# Side-chain replacements in a minibinder against peptide-methionine (R)-S-oxide reductase

The target is peptide-methionine (R)-S-oxide reductase from Chlamydomonadales, possibly a single domain of the protein.

Target sequence: MGAKQSKGWAPSPSADVERRIAAGSCMDVTPLTEAQREEAAAALPQASKFIVLQHGTERPFSGSTVNGYPHNHKGKGTYVCALGGLPVFSSDTKFESGTGWPSFYAPFDPEHIIEVPDFSIPMMPRVEVLDRRSGAHLGHVFDDGPRPTGKRYCINAAALRFVPQGEPLE

Starting binder sequence: MSRSELRREKKKLLRYFMKRFDKFEKYGGDKAKKKKLRREFEAFLAELEHDGFSFKKLMEEVEQ

Co-folded model of the target and the binder:
């Protein structure tokens, strides 16, 4: 079975498409082709595949990044999408929310993520957060976060790889 | 606990949350209580999914 794709994202039809460069970060956010996405997914642990491909949610207080950093990790660095490899959050915006999931008040770059209305829970409409490069499900964003943004990006740890400050992102 | 018994317990919890949300919608309440309700429900949804239940299917059964 192929990976489940969110309505807010589609793969590039070929590797030859015009590149999409995020204005702020100057990083390439061009959607992966289906073949590139499949190759990237093959390297992931099953728990990560459940989240990024199947839109699953890990249990609170128990998640770790694909490279073993716990959900409450406090070190400086960058959180990249486990599937797409794109930076999506920075430790600089990470805060303790009490929810048991990694929480950020802003993305690394707004053009690195996609926000998609999610009506699957009628009593609690949500906004799904996807990695722009791979379409990977990361989690949801809420309006109950701290200053300066008022936002809480509630992200599955197993959807992320943590890159400590001073280490190469790729 | 059998799979059927666990499913019934999940339905009971879902009904409990539905009543709490309905009460809040009808009568209001302070923002801190609404935030707490949302976060408690998020945890329930995660446990539901981890235990292999579909929220959509359970919701359909509860609404009848």
């Amino acid at each position: 079975m192929g990976a489940k794709q969110s309505k807010g994202w589609a793969p590039s039809p070929s590797a030859d498409v015009e590149r999409r460069i995020a204005a702020g970060s100057c990083m390439d956010v061009t959607p992966l082709t289906e073949a590139q996405r499949e190759e990237a997914a093959a390297a992931l642990p099953q728990a990560s595949k459940f989240i990024v491909l199947q839109h699953g949610t890990e249990r609170p207080f128990s998640g770790s990044t694909v490279n073993g950093y716990p959900h409450n990790h406090k070190g400086k660095g960058t959180y990249v999408c486990a599937l797409g490899g794109l930076p999506v959050f920075s430790s600089d915006t990470k805060f303790e929310s009490g929810t048991g999931w990694p929480s950020f008040y802003a993305p690394f770059d707004p053009e690195h993520i996609i926000e998609v209305p999610d009506f699957s829970i009628p009593m609690m409409p949500r906004v799904e957060v996807l990695d722009r490069r791979s379409g990977a499900h990361l989690g949801h964003v809420f309006d109950d976060g701290p200053r300066p943004t008022g936002k809480r990006y509630c992200i599955n740890a197993a959807a992320l790889r943590f890159v400590p400050q001073g280490e190469p992102l790729e | 606990m059998s799979r059927s018994e666990l499913r019934r317990e999940k339905k009971k919890l879902l009904r409990y949350f539905m009543k709490r949300f309905d009460k809040f919608e009808k009568y209001g309440g302070d923002k801190a209580k609404k935030k707490k309700l949302r976060r408690e429900f998020e945890a329930f949804l995660a446990e539901l999914e981890h235990d292999g239940f579909s929220f959509k299917k359970l919701m359909e059964e509860v609404e009848q």

Nothing here was measured in a laboratory: the structures and the effect of every replacement are computed predictions.

## The binder's second helix and the loop that follows it

The first mutant carries Phe41Tyr, in the binder's second helix, where the phenylalanine lies against target Ile121, Met123 and Met124. Predicted binding is weaker than for the starting design, which remains the running best. The mutant cannot be placed on the target with confidence. Tyrosine differs only by a hydroxyl, so a likely explanation is that this nonpolar patch offers the added group too little room or no hydrogen-bonding partner.

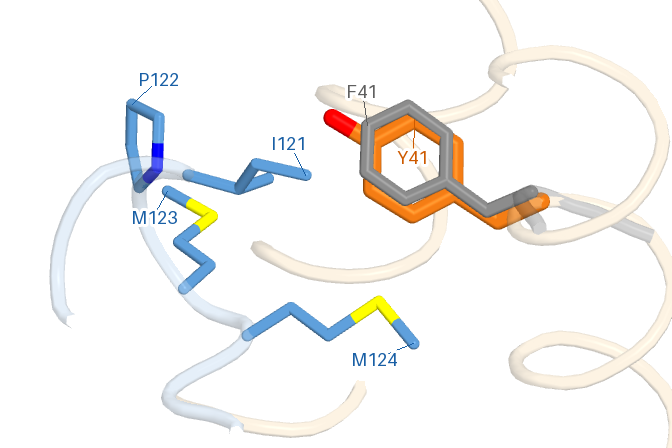
Phe41Tyr beside target Ile121, Pro122, Met123 and Met124, with the old side chain in gray, the new one in orange and target residues in blue. The close-ups each come from a single predicted structure, whose polar contacts are dashed; some don't hold up in repeat predictions, and the text doesn't count them.

Further along the same helix, binder Glu49 forms a hydrogen bond to the backbone of target Thr57. The replacement Glu49Ala weakens predicted binding and leaves the binder's position uncertain. A methyl side chain cannot form such a bond, which suggests that this polar link helps to locate the end of the helix.

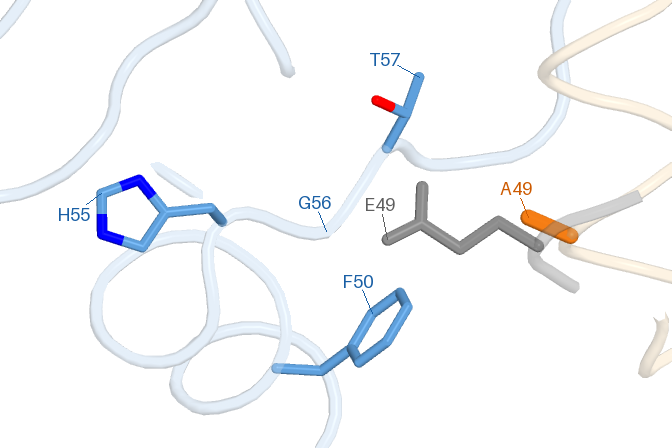
Glu49Ala with target Phe50, His55, Gly56 and Thr57.

Ser54Thr adds a methyl group in the binder loop after the second helix, where the serine has no persistent contact with the target. Predicted binding is essentially unchanged, and the starting design is kept. Threonine also stays clear of the target, so the extra methyl presumably has nothing to meet.

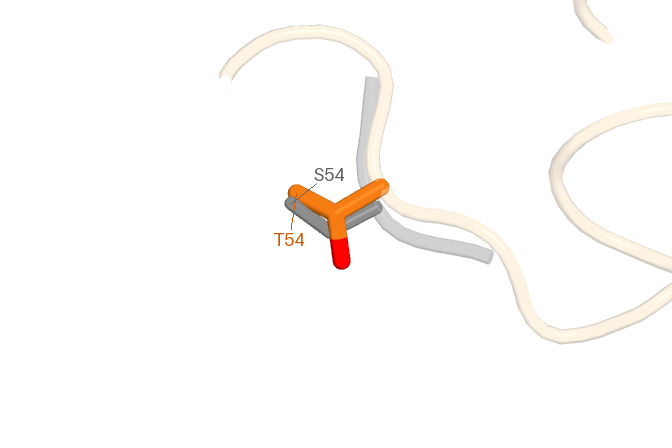
Ser54Thr, with no target residue near enough to be drawn.

Glu49Phe puts an aromatic ring in place of the binder carboxylate that bonds to the target's Thr57 backbone. The mutant is predicted to bind more weakly, and no dependable arrangement of the complex emerges. A small and a large nonpolar residue have now both fared worse here, pointing to the missing hydrogen bond more than to size.

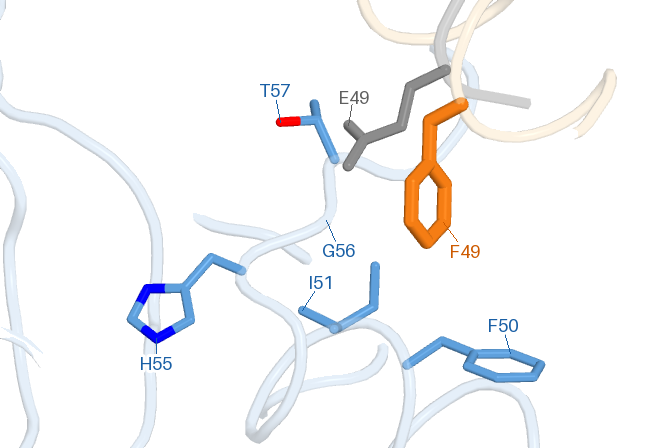
Glu49Phe with target Phe50, Ile51, His55, Gly56 and Thr57.

Glu49Asp shortens the same binder side chain, the partner of target Thr57, by one methylene. Predicted binding stays about level, and the replacement is not adopted. Aspartate keeps the bond to the Thr57 backbone and also rests against target Phe50. Taken together, the three mutants suggest that the position needs a group able to make this bond, and that either acid can reach.

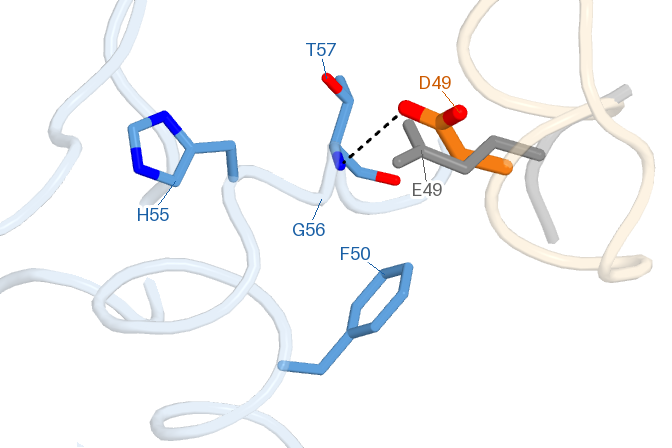
Glu49Asp with target Phe50, His55, Gly56 and Thr57.

## Around the target's Ile121–Met124 loop and Thr57

Binder Arg38, in the second helix, lies against target Met124 and forms a salt bridge with target Asp143. With Arg38Ile, predicted binding hardly moves, so arginine stays. The isoleucine gives up the salt bridge but contacts both Met124 and Phe142 of the target. Either the new nonpolar contact makes up for the lost ion pair, or that pair contributes little.

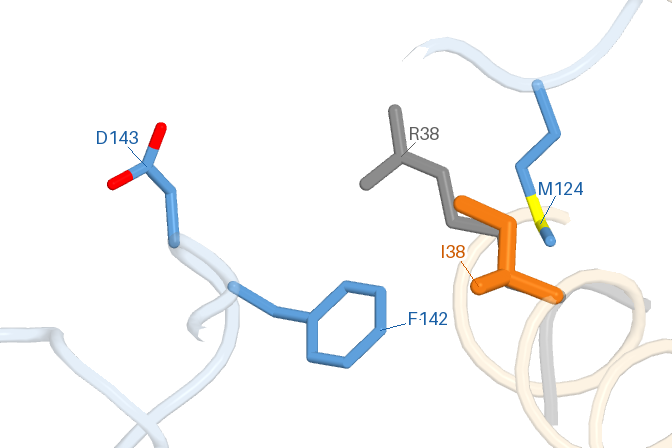
Arg38Ile with target Met124, Phe142 and Asp143.

Met18Asp alters the binder's first helix at a point where methionine meets target Met123. Predicted binding is far weaker, and the mutant has no well-defined position on the target. The replacement probably does two kinds of harm, removing a flexible nonpolar contact and bringing a charge up to a surface that cannot compensate for its loss of water.

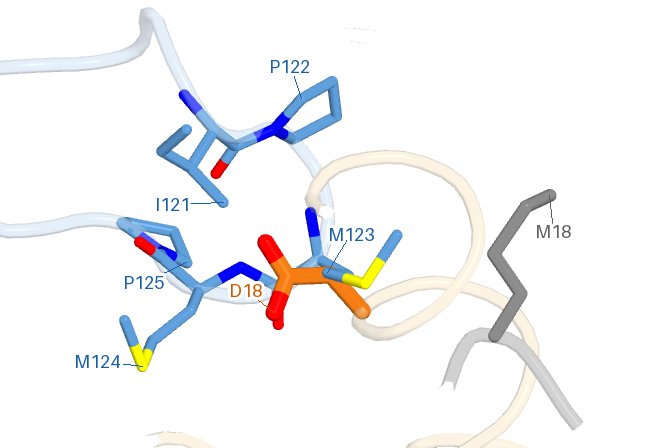
Met18Asp, with the mutant overlaid on the earlier design's pose, beside target Ile121, Pro122, Met123, Met124 and Pro125.

Ala46Gly removes the methyl group with which the binder's second helix touches target Thr57. The result is weaker predicted binding, without a trustworthy model of the complex. The lost contact may matter in itself, but glycine also tends to destabilize helices, and the two effects cannot be separated here.

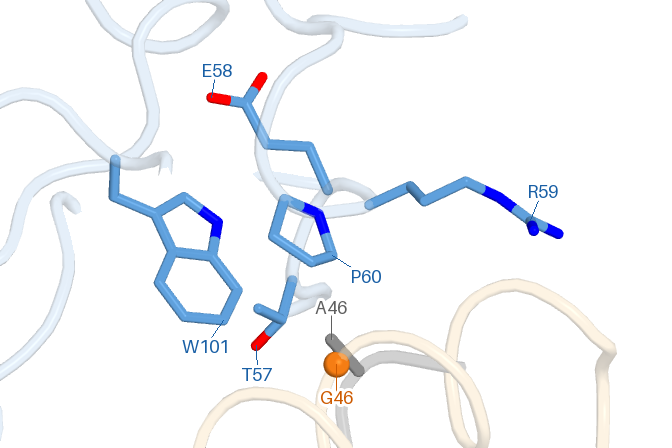
Ala46Gly with target Thr57, Glu58, Arg59, Pro60 and Trp101.

The neighboring binder residue, Leu45, sits against target Ile121, and the next mutant carries Leu45Glu. Predicted binding weakens, and how the two proteins would meet becomes unclear. As at position 18, an acid has displaced a nonpolar partner of this target loop, and isoleucine is probably a poor neighbor for a carboxylate.

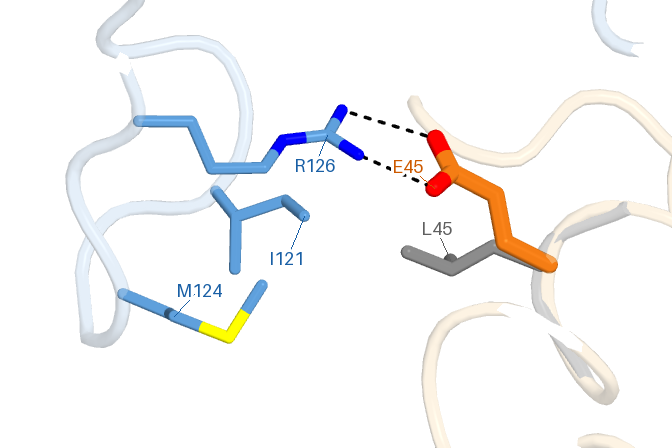
Leu45Glu with target Ile121, Met124 and Arg126.

Ser54Asp introduces a negative charge in the binder loop, where serine makes no lasting contact with the target. There is no appreciable change in predicted binding, and serine is retained. Aspartate, like threonine, finds no regular partner on the target, consistent with a position outside the interface.

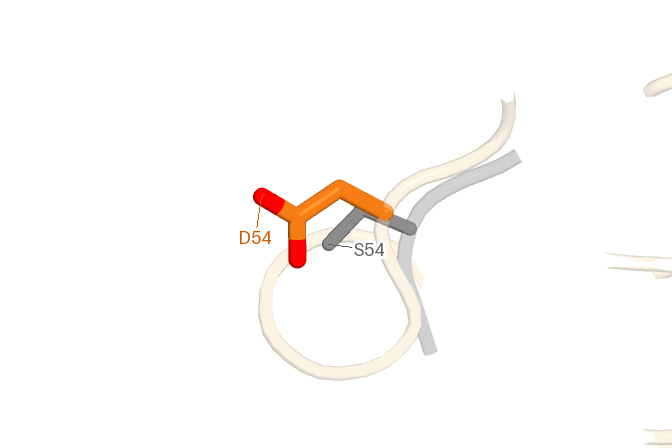
Ser54Asp, for which no target residue lies close enough to show.

Arg38Ser trims the binder side chain that reaches target Met124 and pairs with target Asp143. The mutant is predicted to bind about as well as the starting design, which is still the running best. Serine only grazes Met124 and forms no salt bridge. Since it lacks isoleucine's contact with target Phe142 and does just as well, the simpler reading is that neither the ion pair nor bulk at this position contributes much.

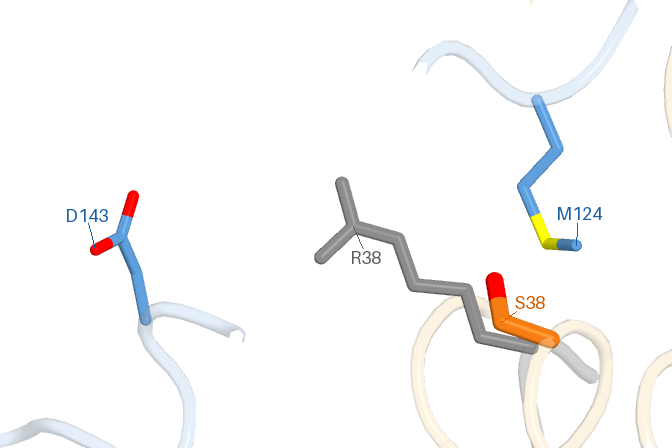
Arg38Ser with target Met124 and Asp143.

## The target surface around Asp144 and Arg152

Glu42Arg reverses a charge in the binder's second helix, where the glutamate lies against target Trp101 and Phe142 and forms a salt bridge with target Arg152. Predicted binding becomes much weaker, and no reliable bound structure is obtained. The longer, positively charged side chain would face Arg152 in a site already bordered by aromatic rings, so repulsion and crowding are both plausible causes.

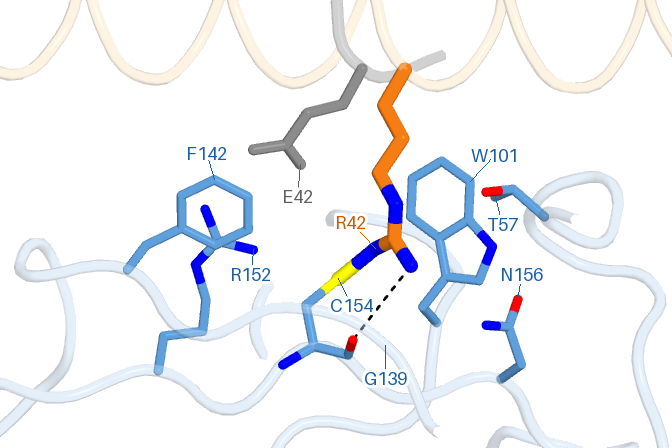
Glu42Arg with target Thr57, Trp101, Phe142 and Arg152 among the surrounding residues.

Binder Lys35, earlier in the second helix, touches target Asp144 without forming a salt bridge. Lys35Asn gives stronger predicted binding, and this mutant becomes the running best. Asparagine still touches Asp144, while binder Glu42 gains contacts with target Met124 and Arg126, including a salt bridge to the latter. The shorter, neutral side chain may let the helix settle a little differently, although the contact at position 35 does not by itself explain the gain.

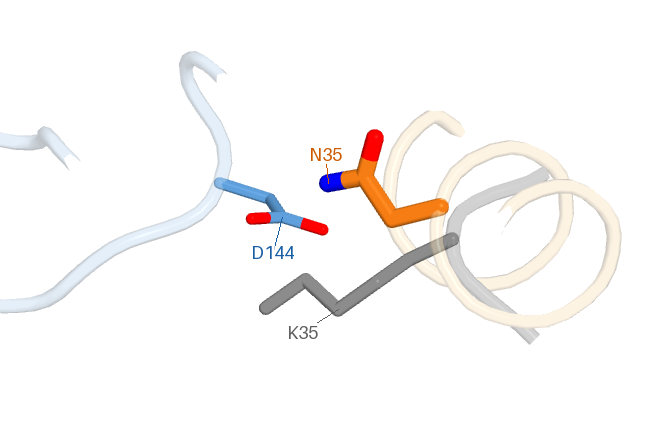
Lys35Asn next to target Asp144.

## The target's Arg59 loop and the Trp101 and Met123 surfaces

Glu47Asn is made on the running best, which now includes Asn35. The binder's glutamate, late in the second helix, rests on target Arg59 and forms a salt bridge with it. Predicted binding is stronger, and the replacement is carried forward. Asparagine forms a hydrogen bond to Arg59 instead, and the binder's His50 gains a contact with the target's Phe50. Binder Asp51 also pairs with Arg59, so a second acid may be unnecessary, and a shorter, neutral partner may allow a better fit.

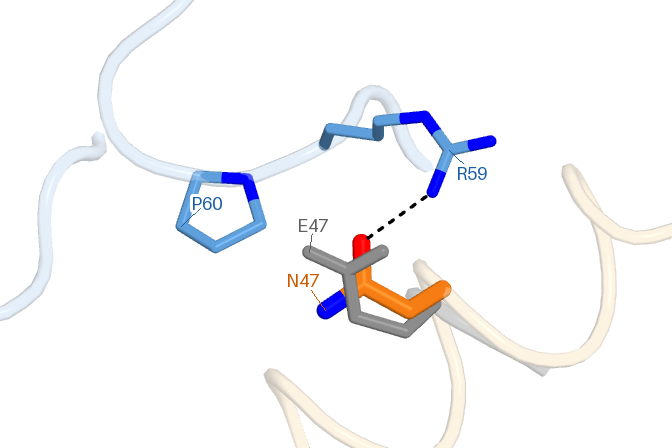
Glu47Asn with target Arg59 and Pro60.

Phe21Ala removes a ring from the binder's first helix that covers target Met123 and Met124. Relative to the running best, predicted binding is weaker. Alanine only brushes Met123, and the change reaches the binder's third helix, where Phe55 loses its contact with target Pro122 and Met59 loses its contact with target Met123. A new contact between binder Arg38 and target Phe142 does not make up the difference. Phe21 therefore seems both to touch the target loop and to support the other nonpolar residues around it.

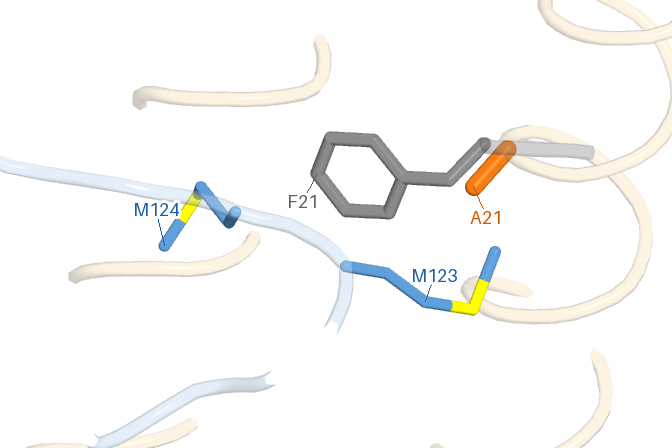
Phe21Ala with target Met123 and Met124.

In the running best, binder Ala46 touches target Trp101 as well as Thr57. The replacement Ala46Phe greatly weakens predicted binding, and the mutant finds no convincing position on the target. A phenyl ring is probably too large for the space between the helix and these residues. With glycine also worse, alanine appears to offer the useful combination of small size, some contact and good helix propensity.

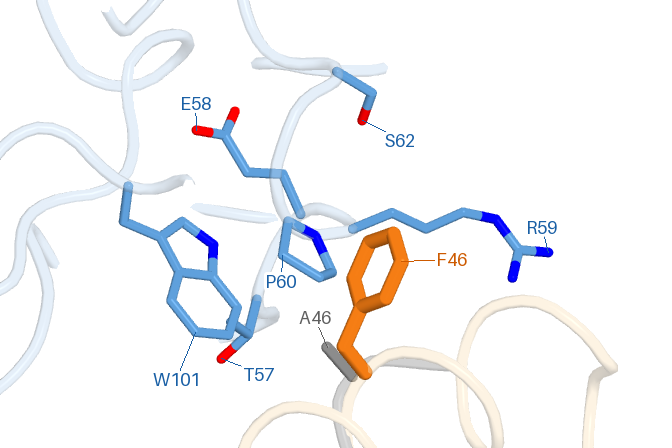
Ala46Phe, with the mutant superposed on the earlier design's pose, among target Thr57, Glu58, Arg59, Pro60, Ser62 and Trp101.

Asp51Trp changes the end of the binder's second helix, where aspartate forms a salt bridge with target Arg59. Far weaker binding is predicted, and the modelled complex is too uncertain to yield contacts. With Asn47 in place, Asp51 is the only acid paired with Arg59, so losing it may be especially costly. The bulk of tryptophan could also contribute, and this single mutant cannot distinguish the two causes.

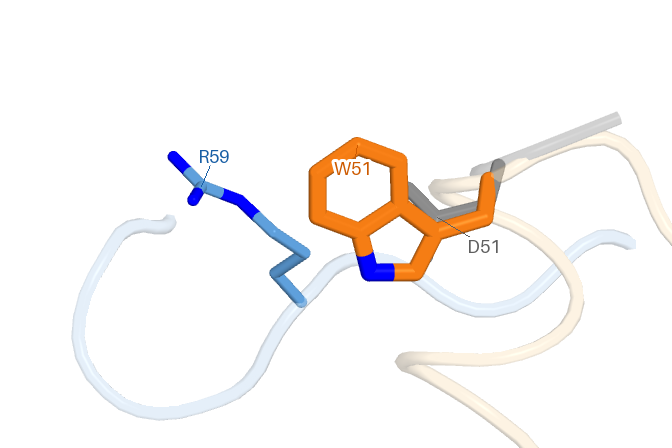
Asp51Trp next to target Arg59.

Binder His50, in the same helix, lies against target Phe50, Glu58 and Arg59 and forms a hydrogen bond to the backbone of target Thr57. With His50Asn, predicted binding is much stronger, and the mutant takes over as the running best. Asparagine keeps the Thr57 bond and the contact with Arg59, gives up those with target Phe50 and Glu58, and adds a hydrogen bond from its own backbone to Arg59. The compact amide probably lets the main chain approach the arginine more favorably, so that well-placed hydrogen bonds outweigh the ring's broader contact.

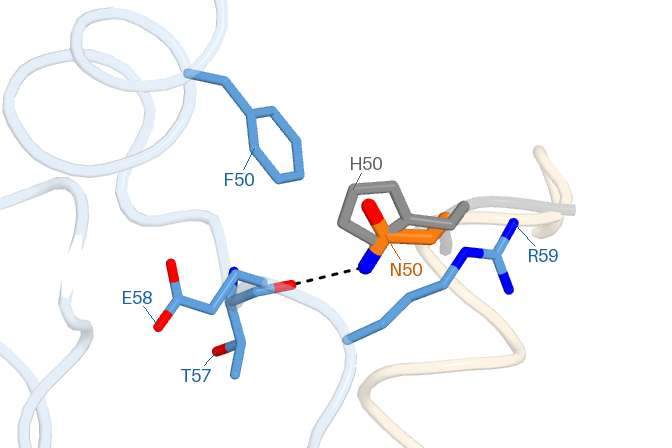
His50Asn with target Phe50, Thr57, Glu58 and Arg59.

Glu42Met is tested on this running best, in which binder Glu42 lies against target Trp101, Met124 and Phe142 but no longer forms a salt bridge. Predicted binding is much the same, and glutamate is kept. Methionine preserves all three contacts and also reaches target Arg126. In this background the negative charge appears dispensable, and filling the space may matter more. The earlier result with arginine then more likely reflects its positive charge or extra length than the loss of an acid alone.

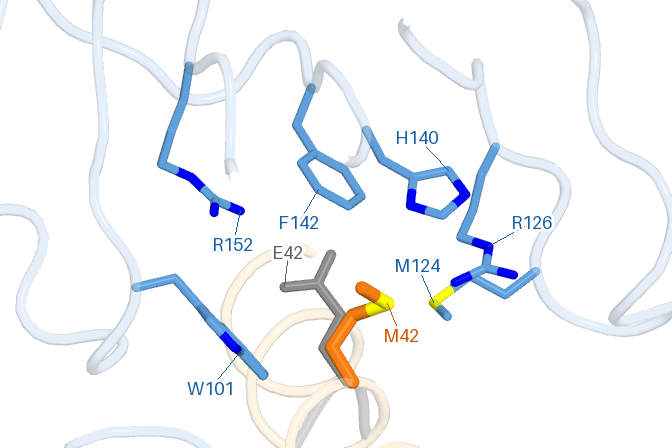
Glu42Met with target Trp101, Met124, Arg126, His140, Phe142 and Arg152.

## What the target wants from a binder

The best design overall combines Lys35Asn, Glu47Asn and His50Asn. Its predicted binding is much stronger than that of the starting design, and its interface is modelled with confidence.

Final binder sequence: MSRSELRREKKKLLRYFMKRFDKFEKYGGDKAKKNKLRREFEAFLANLENDGFSFKKLMEEVEQ

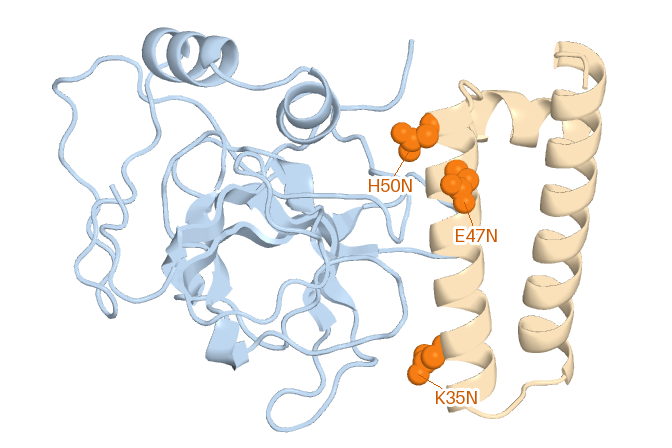
The whole final complex, with the target in pale blue, the binder in pale orange and the side chains that differ from the start as orange spheres.

The predictions favor a nonpolar cover for the target's Ile121–Met124 loop, supplied by binder Met18, Phe21, Phe41 and Leu45. Binder Phe55 and Met59 complete this cluster, although neither was varied. The changes to avoid are an acid at 18 or 45, a hydroxyl on the ring at 41, and a small side chain at 21.

At the target's Thr57–Arg59 loop, the predictions favor mostly short polar residues that make specific bonds: asparagine at binder positions 47 and 50, aspartate at 51, and glutamate or aspartate at 49. Nonpolar replacements at 49 and tryptophan at 51 are disfavored. Binder position 46, close against target Thr57 and Trp101, does better with alanine than with either glycine or phenylalanine.

Beside target Trp101 and Phe142, the predictions accept glutamate or methionine at binder position 42 and strongly disfavor arginine. Near target Asp144, they prefer asparagine to lysine at binder position 35. Binder Arg39 contacts target Asp144 and Arg152 among others, but its importance is untested, while positions 38 and 54 tolerate every replacement tried. A modelled salt bridge is thus an uncertain guide to importance on this target, and the predictions most consistently favor intact nonpolar packing around Met123 together with compact hydrogen-bonding side chains at Thr57 and Arg59.